The target is a DUF1330 domain-containing protein from Acinetobacter, with the sequence: MSAYIILIRKELKNKDEMKTYTTLARQASQGFNAEPIVFYGQSIALENIESDGVAIIKFSSMQEAQDWYRSDAYQQAKKHRDLAGEYIVILTEGLS

The starting binder is a nanobody (VHH) of 121 residues: EVQLVESGGGLVQAGGSLRLSCAASGFTTVPEYSDWYRQAPGKQRVVVASIADHGVAAYSNSVKGRFTISRDNAKNTVYLQMNSLKPEDTAVYYCAAANDDEFPFYPDGYWGQGTQVTVSS

Predicted starting complex, target first:
Amino acid sequence: MSAYIILIRKELKNKDEMKTYTTLARQASQGFNAEPIVFYGQSIALENIESDGVAIIKFSSMQEAQDWYRSDAYQQAKKHRDLAGEYIVILTEGLS
Amino acid sequence: EVQLVESGGGLVQAGGSLRLSCAASGFTTVPEYSDWYRQAPGKQRVVVASIADHGVAAYSNSVKGRFTISRDNAKNTVYLQMNSLKPEDTAVYYCAAANDDEFPFYPDGYWGQGTQVTVSS
Repeated sequence: MSAYIILIRKELKNKDEMKTYTTLARQASQGFNAEPIVFYGQSIALENIESDGVAIIKFSSMQEAQDWYRSDAYQQAKKHRDLAGEYIVILTEGLS
Repeated sequence: EVQLVESGGGLVQAGGSLRLSCAASGFTTVPEYSDWYRQAPGKQRVVVASIADHGVAAYSNSVKGRFTISRDNAKNTVYLQMNSLKPEDTAVYYCAAANDDEFPFYPDGYWGQGTQVTVSS
């Protein structure tokens, strides 16, 4: 069963920290089957949320997505994402 | 149009050094993200070094401490200094670039044609 990490960015606050996060996160994703299928394209908040962007990353399984998220490399990158902006992040199982 | 041109590859003995260059043209601004990838025969293309336009760099474990990525924004050029080269570093090396609205994971970005690096024992 594929799995999806959904990142809803409520507000980008620091572009340099976002660049640092992105640079580190690319290296942290090496060795995982992480496929970005939505990446901060045009998005519209239709109900009950403010957002300036959405990313959705597909993984081959819930376990792989959790291993990625818990990895030391990703957690170091995440320190910069925390400074870069405010996010809601959900991991969910896909249909196939 | 947008072009990335790698240079600096070649044949070198183990323990030697090479410096790769990636000249970018056709961008309206300096690319925000630049990467070096490599592809060994029969293997997948993998990222080895990344740099953002504010100077932060990251490396794969296989090259950390031996390779250095850098950029010269005035020349719109990205470099990969490769020291202490090993036969397992033999690959085609590709540079890649993207701006902030189109961050590439693999297929979505601009790529050069590649430069061969061969490290003999």

The site is a helical face of the target, bearing Lys19, Thr20, Thr22, Thr23, Leu24, Arg26 and Gln27, together with nearby loop residues. In the starting design, acidic binder residues form salt bridges with basic target residues: Glu32 with Lys15 and Lys19, Asp53 with Lys19, Asp35 with Arg26, and Asp100 with Lys15. The binder's CDR2 loop lies along the helical face, while Phe103 and Phe105 of CDR3 reach target Phe39 and Pro36, respectively. Residues are numbered sequentially along each chain, not by an antibody scheme. All structures and binding outcomes described here are computed rather than measured. Each variant is built on the best design so far and compared with it.

The first change, p.Phe105Ile in CDR3, probably makes little difference to predicted binding. Binder Phe105 rests against target Pro36, whereas isoleucine only grazes target Arg26. Binder Asp35 also stops packing against that arginine, and binder Asp100 loses its salt bridge to target Lys15. These contacts appear dispensable here, and the starting design is retained.

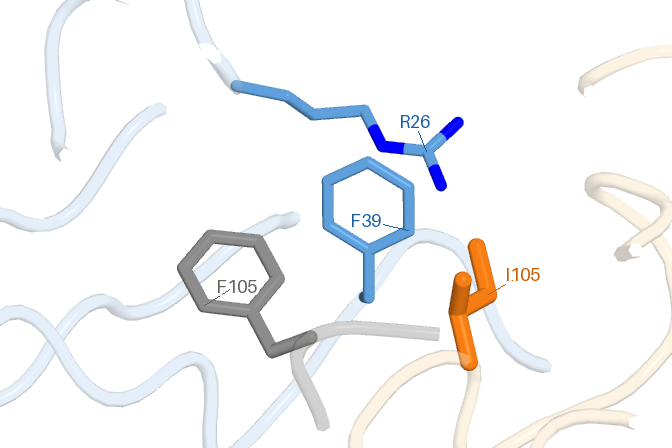
The p.Phe105Ile change near target Arg26 and Phe39, with the old binder laid onto the new pose, the old side chain gray, the new one orange and target residues blue. Throughout, dashed lines are the polar contacts of just the one model drawn; a bond that most other predictions lack is treated as absent in the text.

With p.Ser50Ile, p.Phe103Trp and p.Phe105Met together, binding is expected to stay about level with the starting design. Binder Ile50 trades the serine's hydrogen bond to target Gln27 for packing against Thr23 and Arg26. Binder Trp103 keeps the old ring's contacts with target Arg26 and Phe39 and adds Pro36, which binder Met105 no longer holds. Backbone hydrogen bonding to target Gln27 passes from binder Ala58 and Ser60 to Tyr59. Gains and losses may cancel, and the changes are not kept.

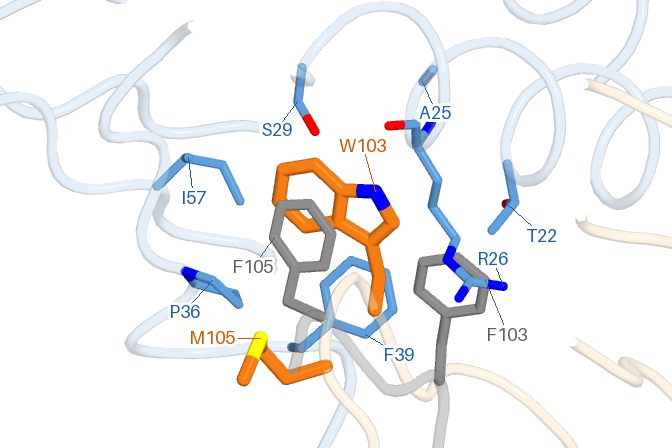
The p.Phe103Trp and p.Phe105Met changes near target Arg26, Pro36 and Phe39.

For binding to the target, the combination of p.Asp53Asn, p.Ala58Leu and p.Phe103Tyr is predicted to be highly detrimental. The variant cannot be placed reliably, so its contacts are unknown. Asparagine removes a charge that paired with target Lys19, and leucine may crowd target Thr23, Leu24 and Gln27 where alanine fitted, but no single change can be blamed.

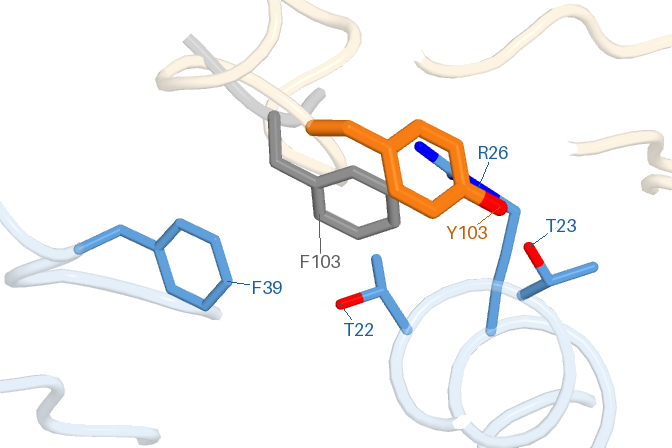
The p.Phe103Tyr change, laid onto the earlier design's pose, near target Arg26 and Phe39.

Swapping in p.Tyr33Phe is expected to leave an about equally good binder. Either ring lies against target Lys19 and Thr22, which suggests that the hydroxyl of this CDR1 residue contributes little. Binder Val47 gains contact with target Gln27, and binder Asp100 loses its salt bridge. Tyrosine is retained.

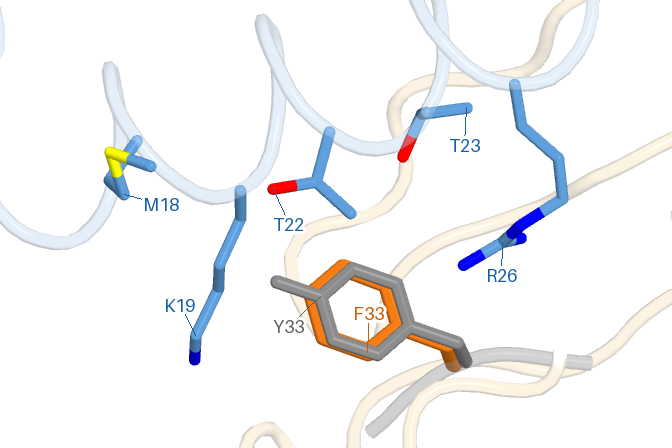
The p.Tyr33Phe change beside target Lys19 and Thr22.

The binder bearing p.Glu102Arg is predicted to bind better than the starting design. In CDR3, Glu102 has no lasting contact with the target, whereas arginine lies against target Phe39 and Tyr40 and hydrogen-bonds to the Tyr40 backbone. Its long side chain and flat, hydrogen-donating guanidinium group plausibly suit this aromatic loop. Nearby, binder Phe105 replaces Phe103 against target Phe39, and binder Asp101 meets target Thr22, although the binder's Ala58 hydrogen bond and Asp100 salt bridge are lost. This variant becomes the best design so far.

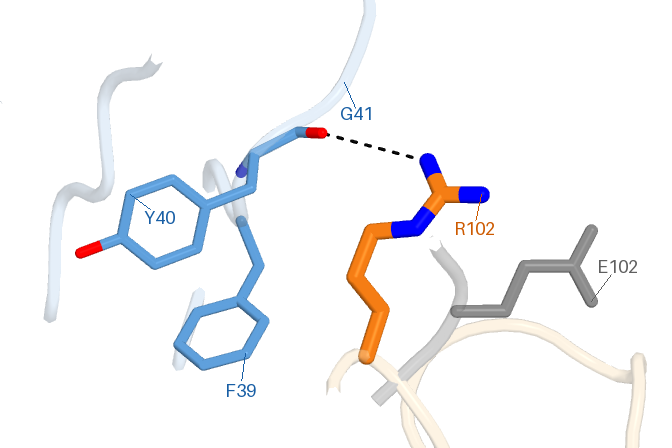
The p.Glu102Arg change beside target Phe39, Tyr40 and Gly41.

Together, p.Glu32Arg, p.Tyr33Ser and p.Asp101Ser probably impair modelled binding. The serines give up the packing of binder Tyr33 against target Lys19 and Thr22, and of binder Asp101 against target Thr22, leaving only glancing contacts. Binder position 32 merely brushes target Lys19 both before and after, but now brings a like charge near it. Lost packing and repulsion could both contribute.

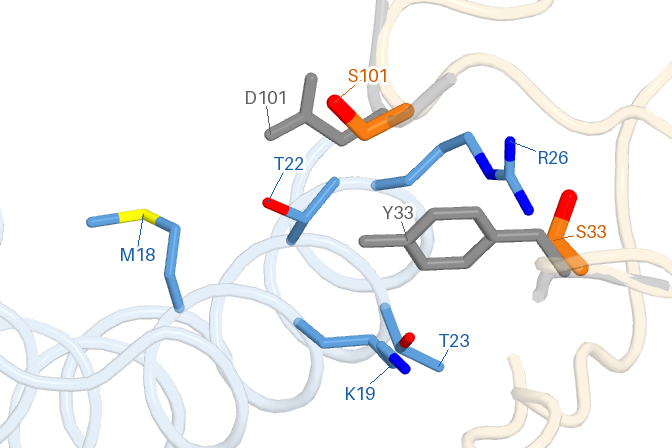
The p.Tyr33Ser and p.Asp101Ser changes near target Lys19, Thr22 and Arg26.

Once p.His54Asn, p.Arg102Glu and p.Tyr106Gly are introduced, binding is expected to decrease relative to the best design so far. Binder Asn54 lacks the histidine's hydrogen bonds to target Asp16 and Thr20, and binder Glu102 still touches target Phe39 but releases Tyr40. Binder Gly106 exchanges the tyrosine's contact with target Phe39 for a backbone hydrogen bond to Arg26. Undoing the favorable arginine is a likely cause, although this variant does not isolate it.

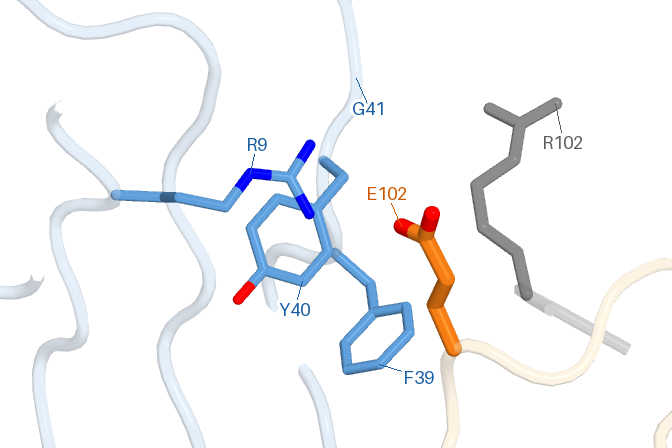
The p.Arg102Glu change near target Arg9, Phe39 and Tyr40.

For binding, the set p.Ala57Thr, p.Arg102Asp and p.Gly109Tyr is computed to be detrimental. The pose shifts, and the short, acidic Asp102 of the binder keeps none of the arginine's hold on target Phe39 and Tyr40. Binder position 57 remains marginal. New interactions, including a hydrogen bond from binder Tyr109 to target Arg26 and a salt bridge from binder Glu32 to target Lys19, apparently do not compensate.

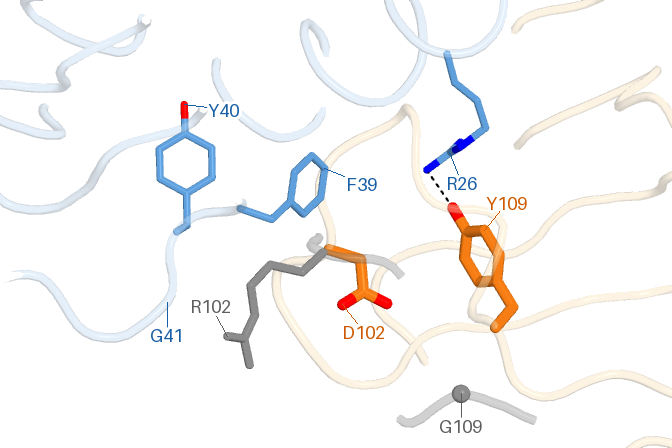
The p.Arg102Asp and p.Gly109Tyr changes near target Arg26, Phe39 and Tyr40.

Swapping in p.His54Asn, p.Val56Thr and p.Tyr106Gly is predicted to give a stronger binder. In CDR2, Asn54 now preserves the histidine's hydrogen bonds to target Thr20 and the Asp16 backbone, and adds one to the Asp16 side chain. Binder Val56 simply rested on target Thr20; threonine, similar in shape but bearing a hydroxyl, also hydrogen-bonds to it and packs against Thr23 and Leu24. Binder Gly106 makes no stable contact, while binder Arg102 gains a hydrogen bond to the backbone of target Phe39.

The changes at 54 and 106 also occurred in a variant predicted to be weaker, so the difference appears to lie in adding Thr56, retaining Arg102, or both. All three changes are carried forward.

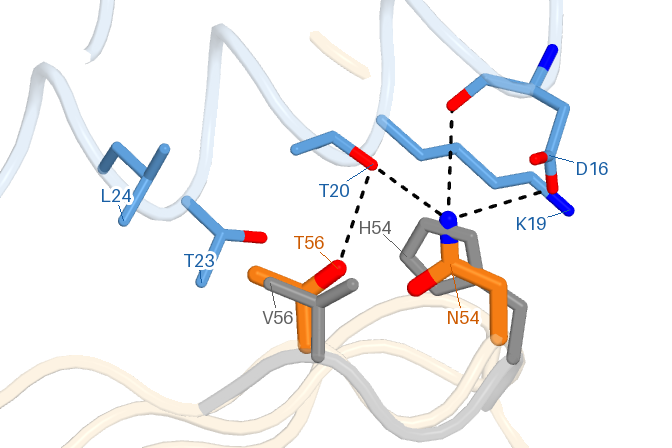
The p.His54Asn and p.Val56Thr changes beside target Asp16, Thr20, Thr23 and Leu24.

The binder bearing p.Asp101Glu, p.Arg102Gly and p.Gly106Glu is expected to bind less well than the best design so far. Where binder Asp101 only skimmed the target, glutamate forms a salt bridge with target Arg9 and lies against Tyr40. Binder Gly102, however, abandons target Phe39 and Tyr40 for a backbone hydrogen bond to Arg26, and binder Glu106 finds no steady partner. Losing the arginine may outweigh the new salt bridge.

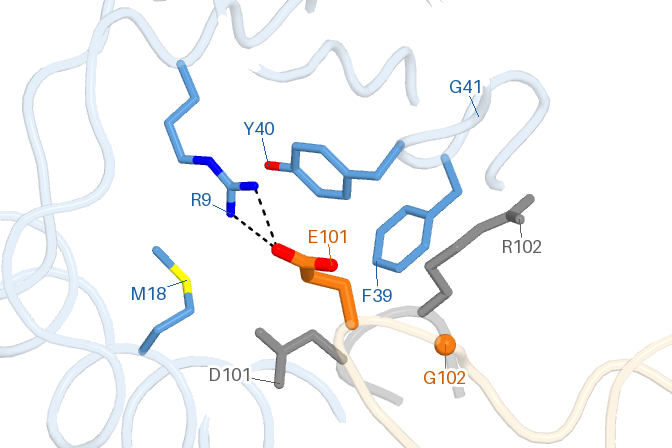
The p.Asp101Glu and p.Arg102Gly changes near target Arg9, Phe39 and Tyr40.

On its own, p.Asp101Gly probably leaves predicted binding much the same. Aspartate and glycine both make only faint contacts around target Thr22 and Phe39, so the aspartate side chain seems to add little. Binder Phe103 stops packing against target Arg26 at no evident cost. The change is not adopted.

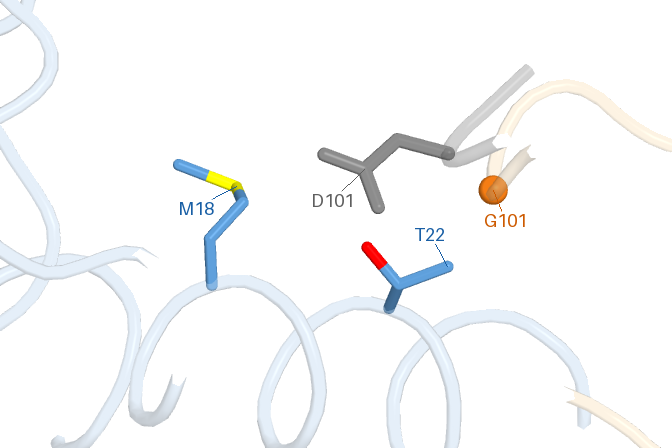
The p.Asp101Gly change near target Met18 and Thr22.

With p.Thr56Gln, binding is expected to decrease. Glutamine still lies against target Thr20 and Thr23, but loses the threonine's hydrogen bond to Thr20 and its contact with Leu24. Polarity alone therefore seems insufficient: the short, branched threonine probably holds its hydroxyl and methyl groups against the helix in a way that a longer, flexible side chain cannot match.

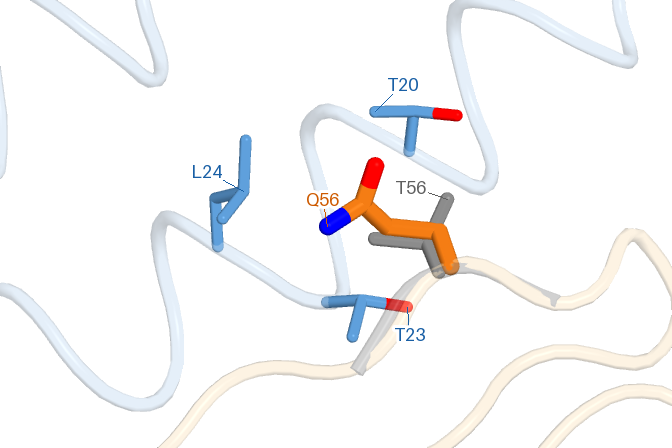
The p.Thr56Gln change beside target Thr20, Thr23 and Leu24.

For binding to the target, p.Glu32Tyr is predicted to be strongly detrimental. In the best design so far, Glu32 of CDR1 both packs against target Lys19 and forms a salt bridge with it; tyrosine keeps only the packing. Binder Arg102 also loses its hydrogen bond to target Phe39, and binder Phe103 its packing against target Arg26. This single change suggests that an aromatic ring is a poor substitute for negative charge beside the lysine.

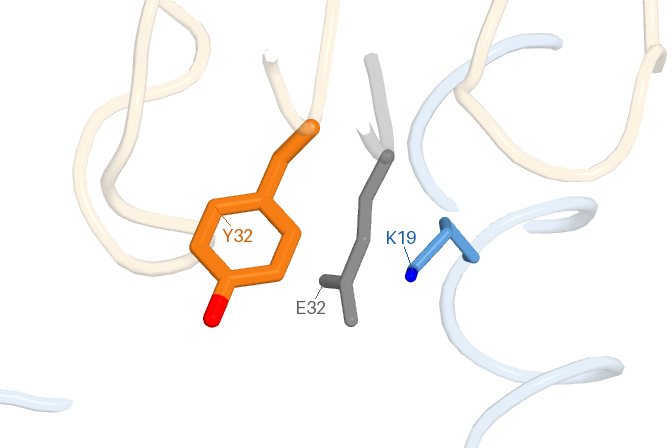
The p.Glu32Tyr change beside target Lys19.

Introducing p.Tyr33Asn, p.Asp35Thr and p.Ala58Gly is expected to leave a far weaker binder. The changes remove a ring that lay on target Lys19 and Thr22, a charge that paired with target Arg26, and a methyl group at target Thr23, Leu24 and Gln27. No dependable pose emerges, so contacts cannot show which loss matters most.

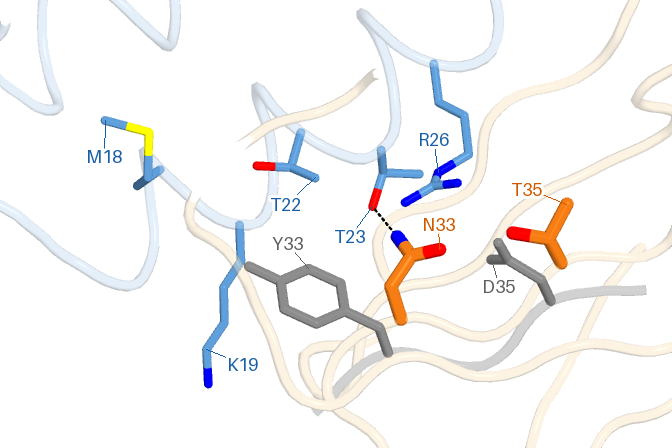
The p.Tyr33Asn and p.Asp35Thr changes near target Lys19, Thr22 and Arg26.

The binder bearing p.Tyr33Leu, p.Ser50Tyr and p.Phe103Leu is predicted to bind far worse than the best design so far. Its placement is also uncertain. Leucines replace the rings that met target Lys19, Thr22 and Arg26, and a bulky tyrosine replaces the serine that hydrogen-bonded to target Gln27. Lost aromatic packing and crowding are both possible explanations.

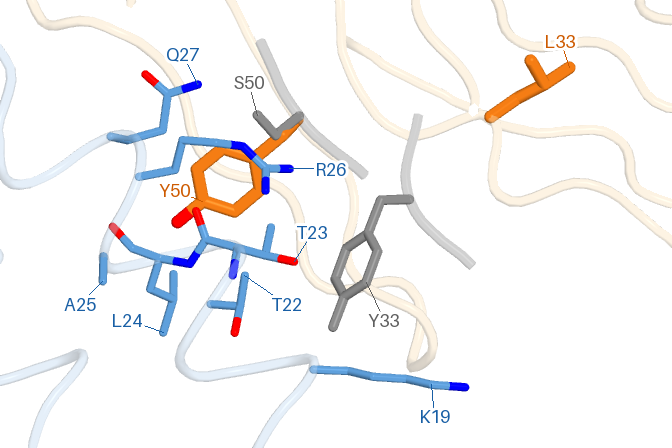
The p.Ser50Tyr and p.Tyr33Leu changes, laid onto the earlier design's pose, near target Lys19, Thr23 and Gln27.

In combination, p.Ala52Glu, p.Arg102Phe and p.Phe103Tyr probably impair modelled binding severely. Without a trustworthy pose, the cause is unresolved. Binder Ala52 lightly touched target Lys19 and Thr23, where glutamate may not fit, and phenylalanine at binder position 102 lacks the arginine's side-chain hydrogen-bond donors. Both variants containing p.Phe103Tyr, at the ring facing target Arg26, fare very poorly, but neither tests it alone.

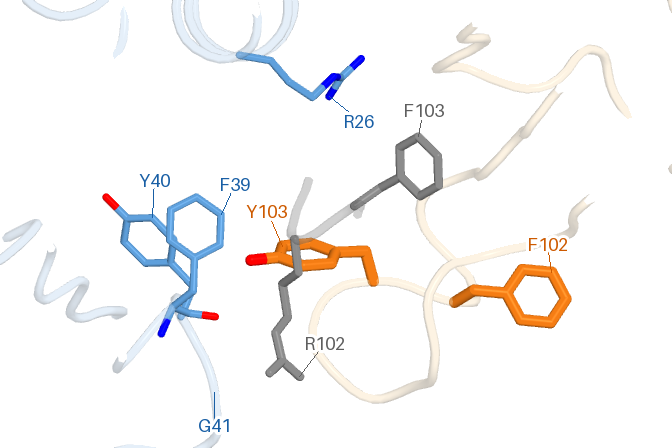
The p.Phe103Tyr and p.Arg102Phe changes, laid onto the earlier design's pose, near target Arg26, Phe39 and Tyr40.

Once p.Glu32Asp, p.Ala57Thr and p.Asp101Glu are introduced, binding is expected to increase relative to the best design so far. Binder Asp32 preserves the packing and salt bridge with target Lys19, and binder Thr57, like alanine, scarcely meets target Leu24. Binder Glu101, one methylene longer than the loosely engaged aspartate, reaches target Arg9 to form a salt bridge and lies against Tyr40, this time with binder Arg102 in place. Binder Ala58 regains its backbone hydrogen bond to target Gln27, while binder Phe103 loses one to target Arg26. The new glutamate contacts are a plausible source of the gain, though their effect is not isolated. All three changes are kept.

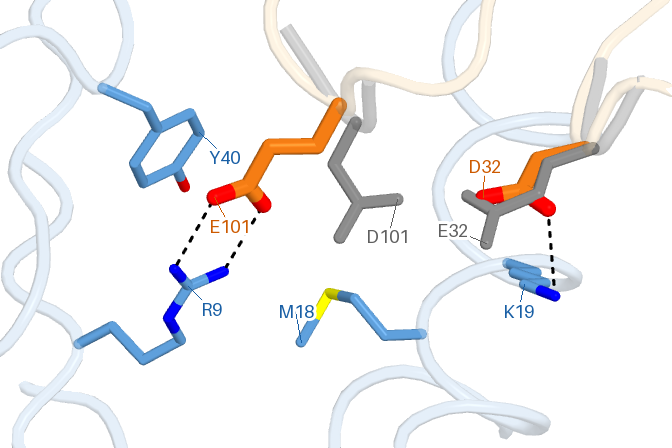
The p.Asp101Glu and p.Glu32Asp changes near target Arg9, Lys19 and Tyr40.

For binding, p.Asn54Lys is computed to be detrimental. Although lysine might seem a natural partner for target Asp16, it only rests against it, forming no salt bridge and forfeiting the asparagine's hydrogen bonds to target Asp16 and Thr20. Binder Asp53 also ends up near the like charge of target Asp16. Well-placed hydrogen bonds appear to matter more here than an opposite charge.

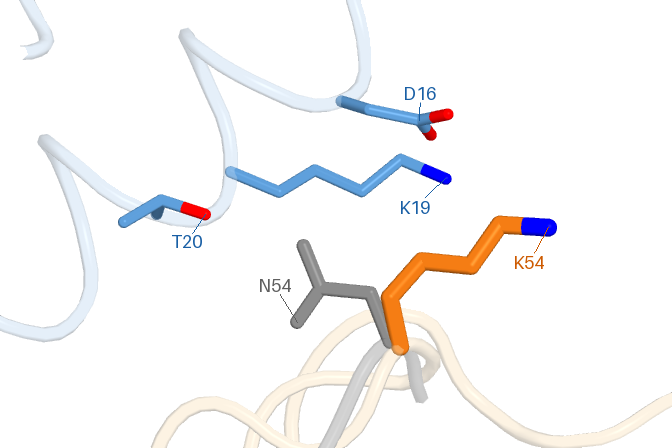
The p.Asn54Lys change beside target Asp16, Lys19 and Thr20.

Swapping in p.Tyr33His, p.Ala58Leu and p.Phe105Ile is predicted to leave a much weaker binder. The variant has no reliable pose from which to read contacts. Binder Tyr33 had covered target Lys19 and Thr22, and binder Phe105 target Pro36 and Phe39. Because p.Phe105Ile was about neutral in the starting design, suspicion falls more on the smaller, polar ring at 33 or on leucine crowding the target helix at 58.

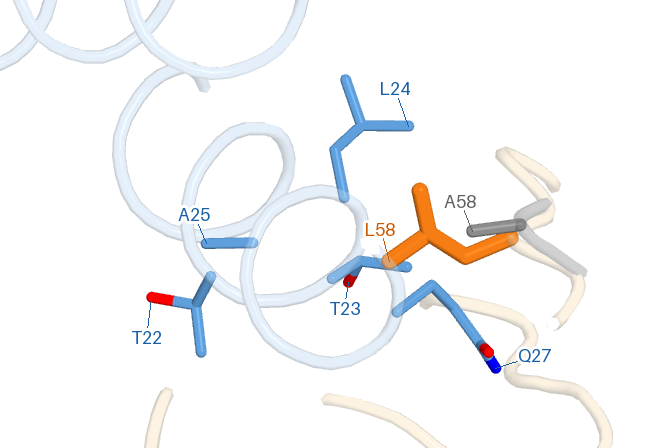
The p.Ala58Leu change, laid onto the earlier design's pose, near target Thr23, Leu24 and Gln27.

The best design overall carries p.Glu32Asp, p.His54Asn, p.Val56Thr, p.Ala57Thr, p.Asp101Glu, p.Glu102Arg and p.Tyr106Gly. It is predicted to bind far better than the starting design, and its interface is modelled with confidence.

Its sequence is: EVQLVESGGGLVQAGGSLRLSCAASGFTTVPDYSDWYRQAPGKQRVVVASIADNGTTAYSNSVKGRFTISRDNAKNTVYLQMNSLKPEDTAVYYCAAANDERFPFGPDGYWGQGTQVTVSS

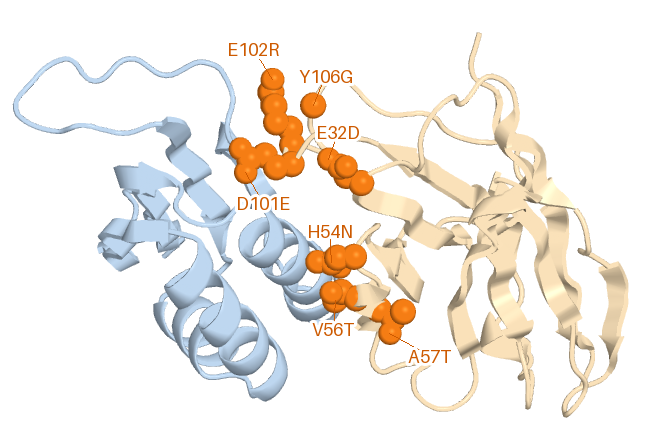
The whole final complex, with the target pale blue, the binder pale orange and the side chains that differ from the start as orange spheres.

Against this target, the predictions favor a binder that meets the basic residues with acids: Asp or Glu at 32 and Asp53 for target Lys19, Asp35 for target Arg26, and the longer Glu at 101 for target Arg9. Along the helix they favor compact CDR2 side chains, with Asn54 hydrogen-bonding to target Asp16 and Thr20, Thr56 to target Thr20, and Ser50 and Ala58 fitting against target Gln27. At the target's Phe39 to Gly41 loop they favor arginine at binder position 102, the only change that improves predicted binding on its own. Aromatic rings complete the interface, with Tyr or Phe at binder position 33 on target Lys19 and Thr22, binder Phe103 on target Arg26, and the apparently more replaceable binder Phe105 on target Pro36 and Phe39.

The predictions directly disfavor tyrosine at binder position 32, lysine at 54 and glutamine at 56. Less certainly, because the evidence comes from combined changes, they also argue against replacing Arg102, giving up the six-membered aromatic ring at 33, changing the size of Ala58, or placing tyrosine at 103.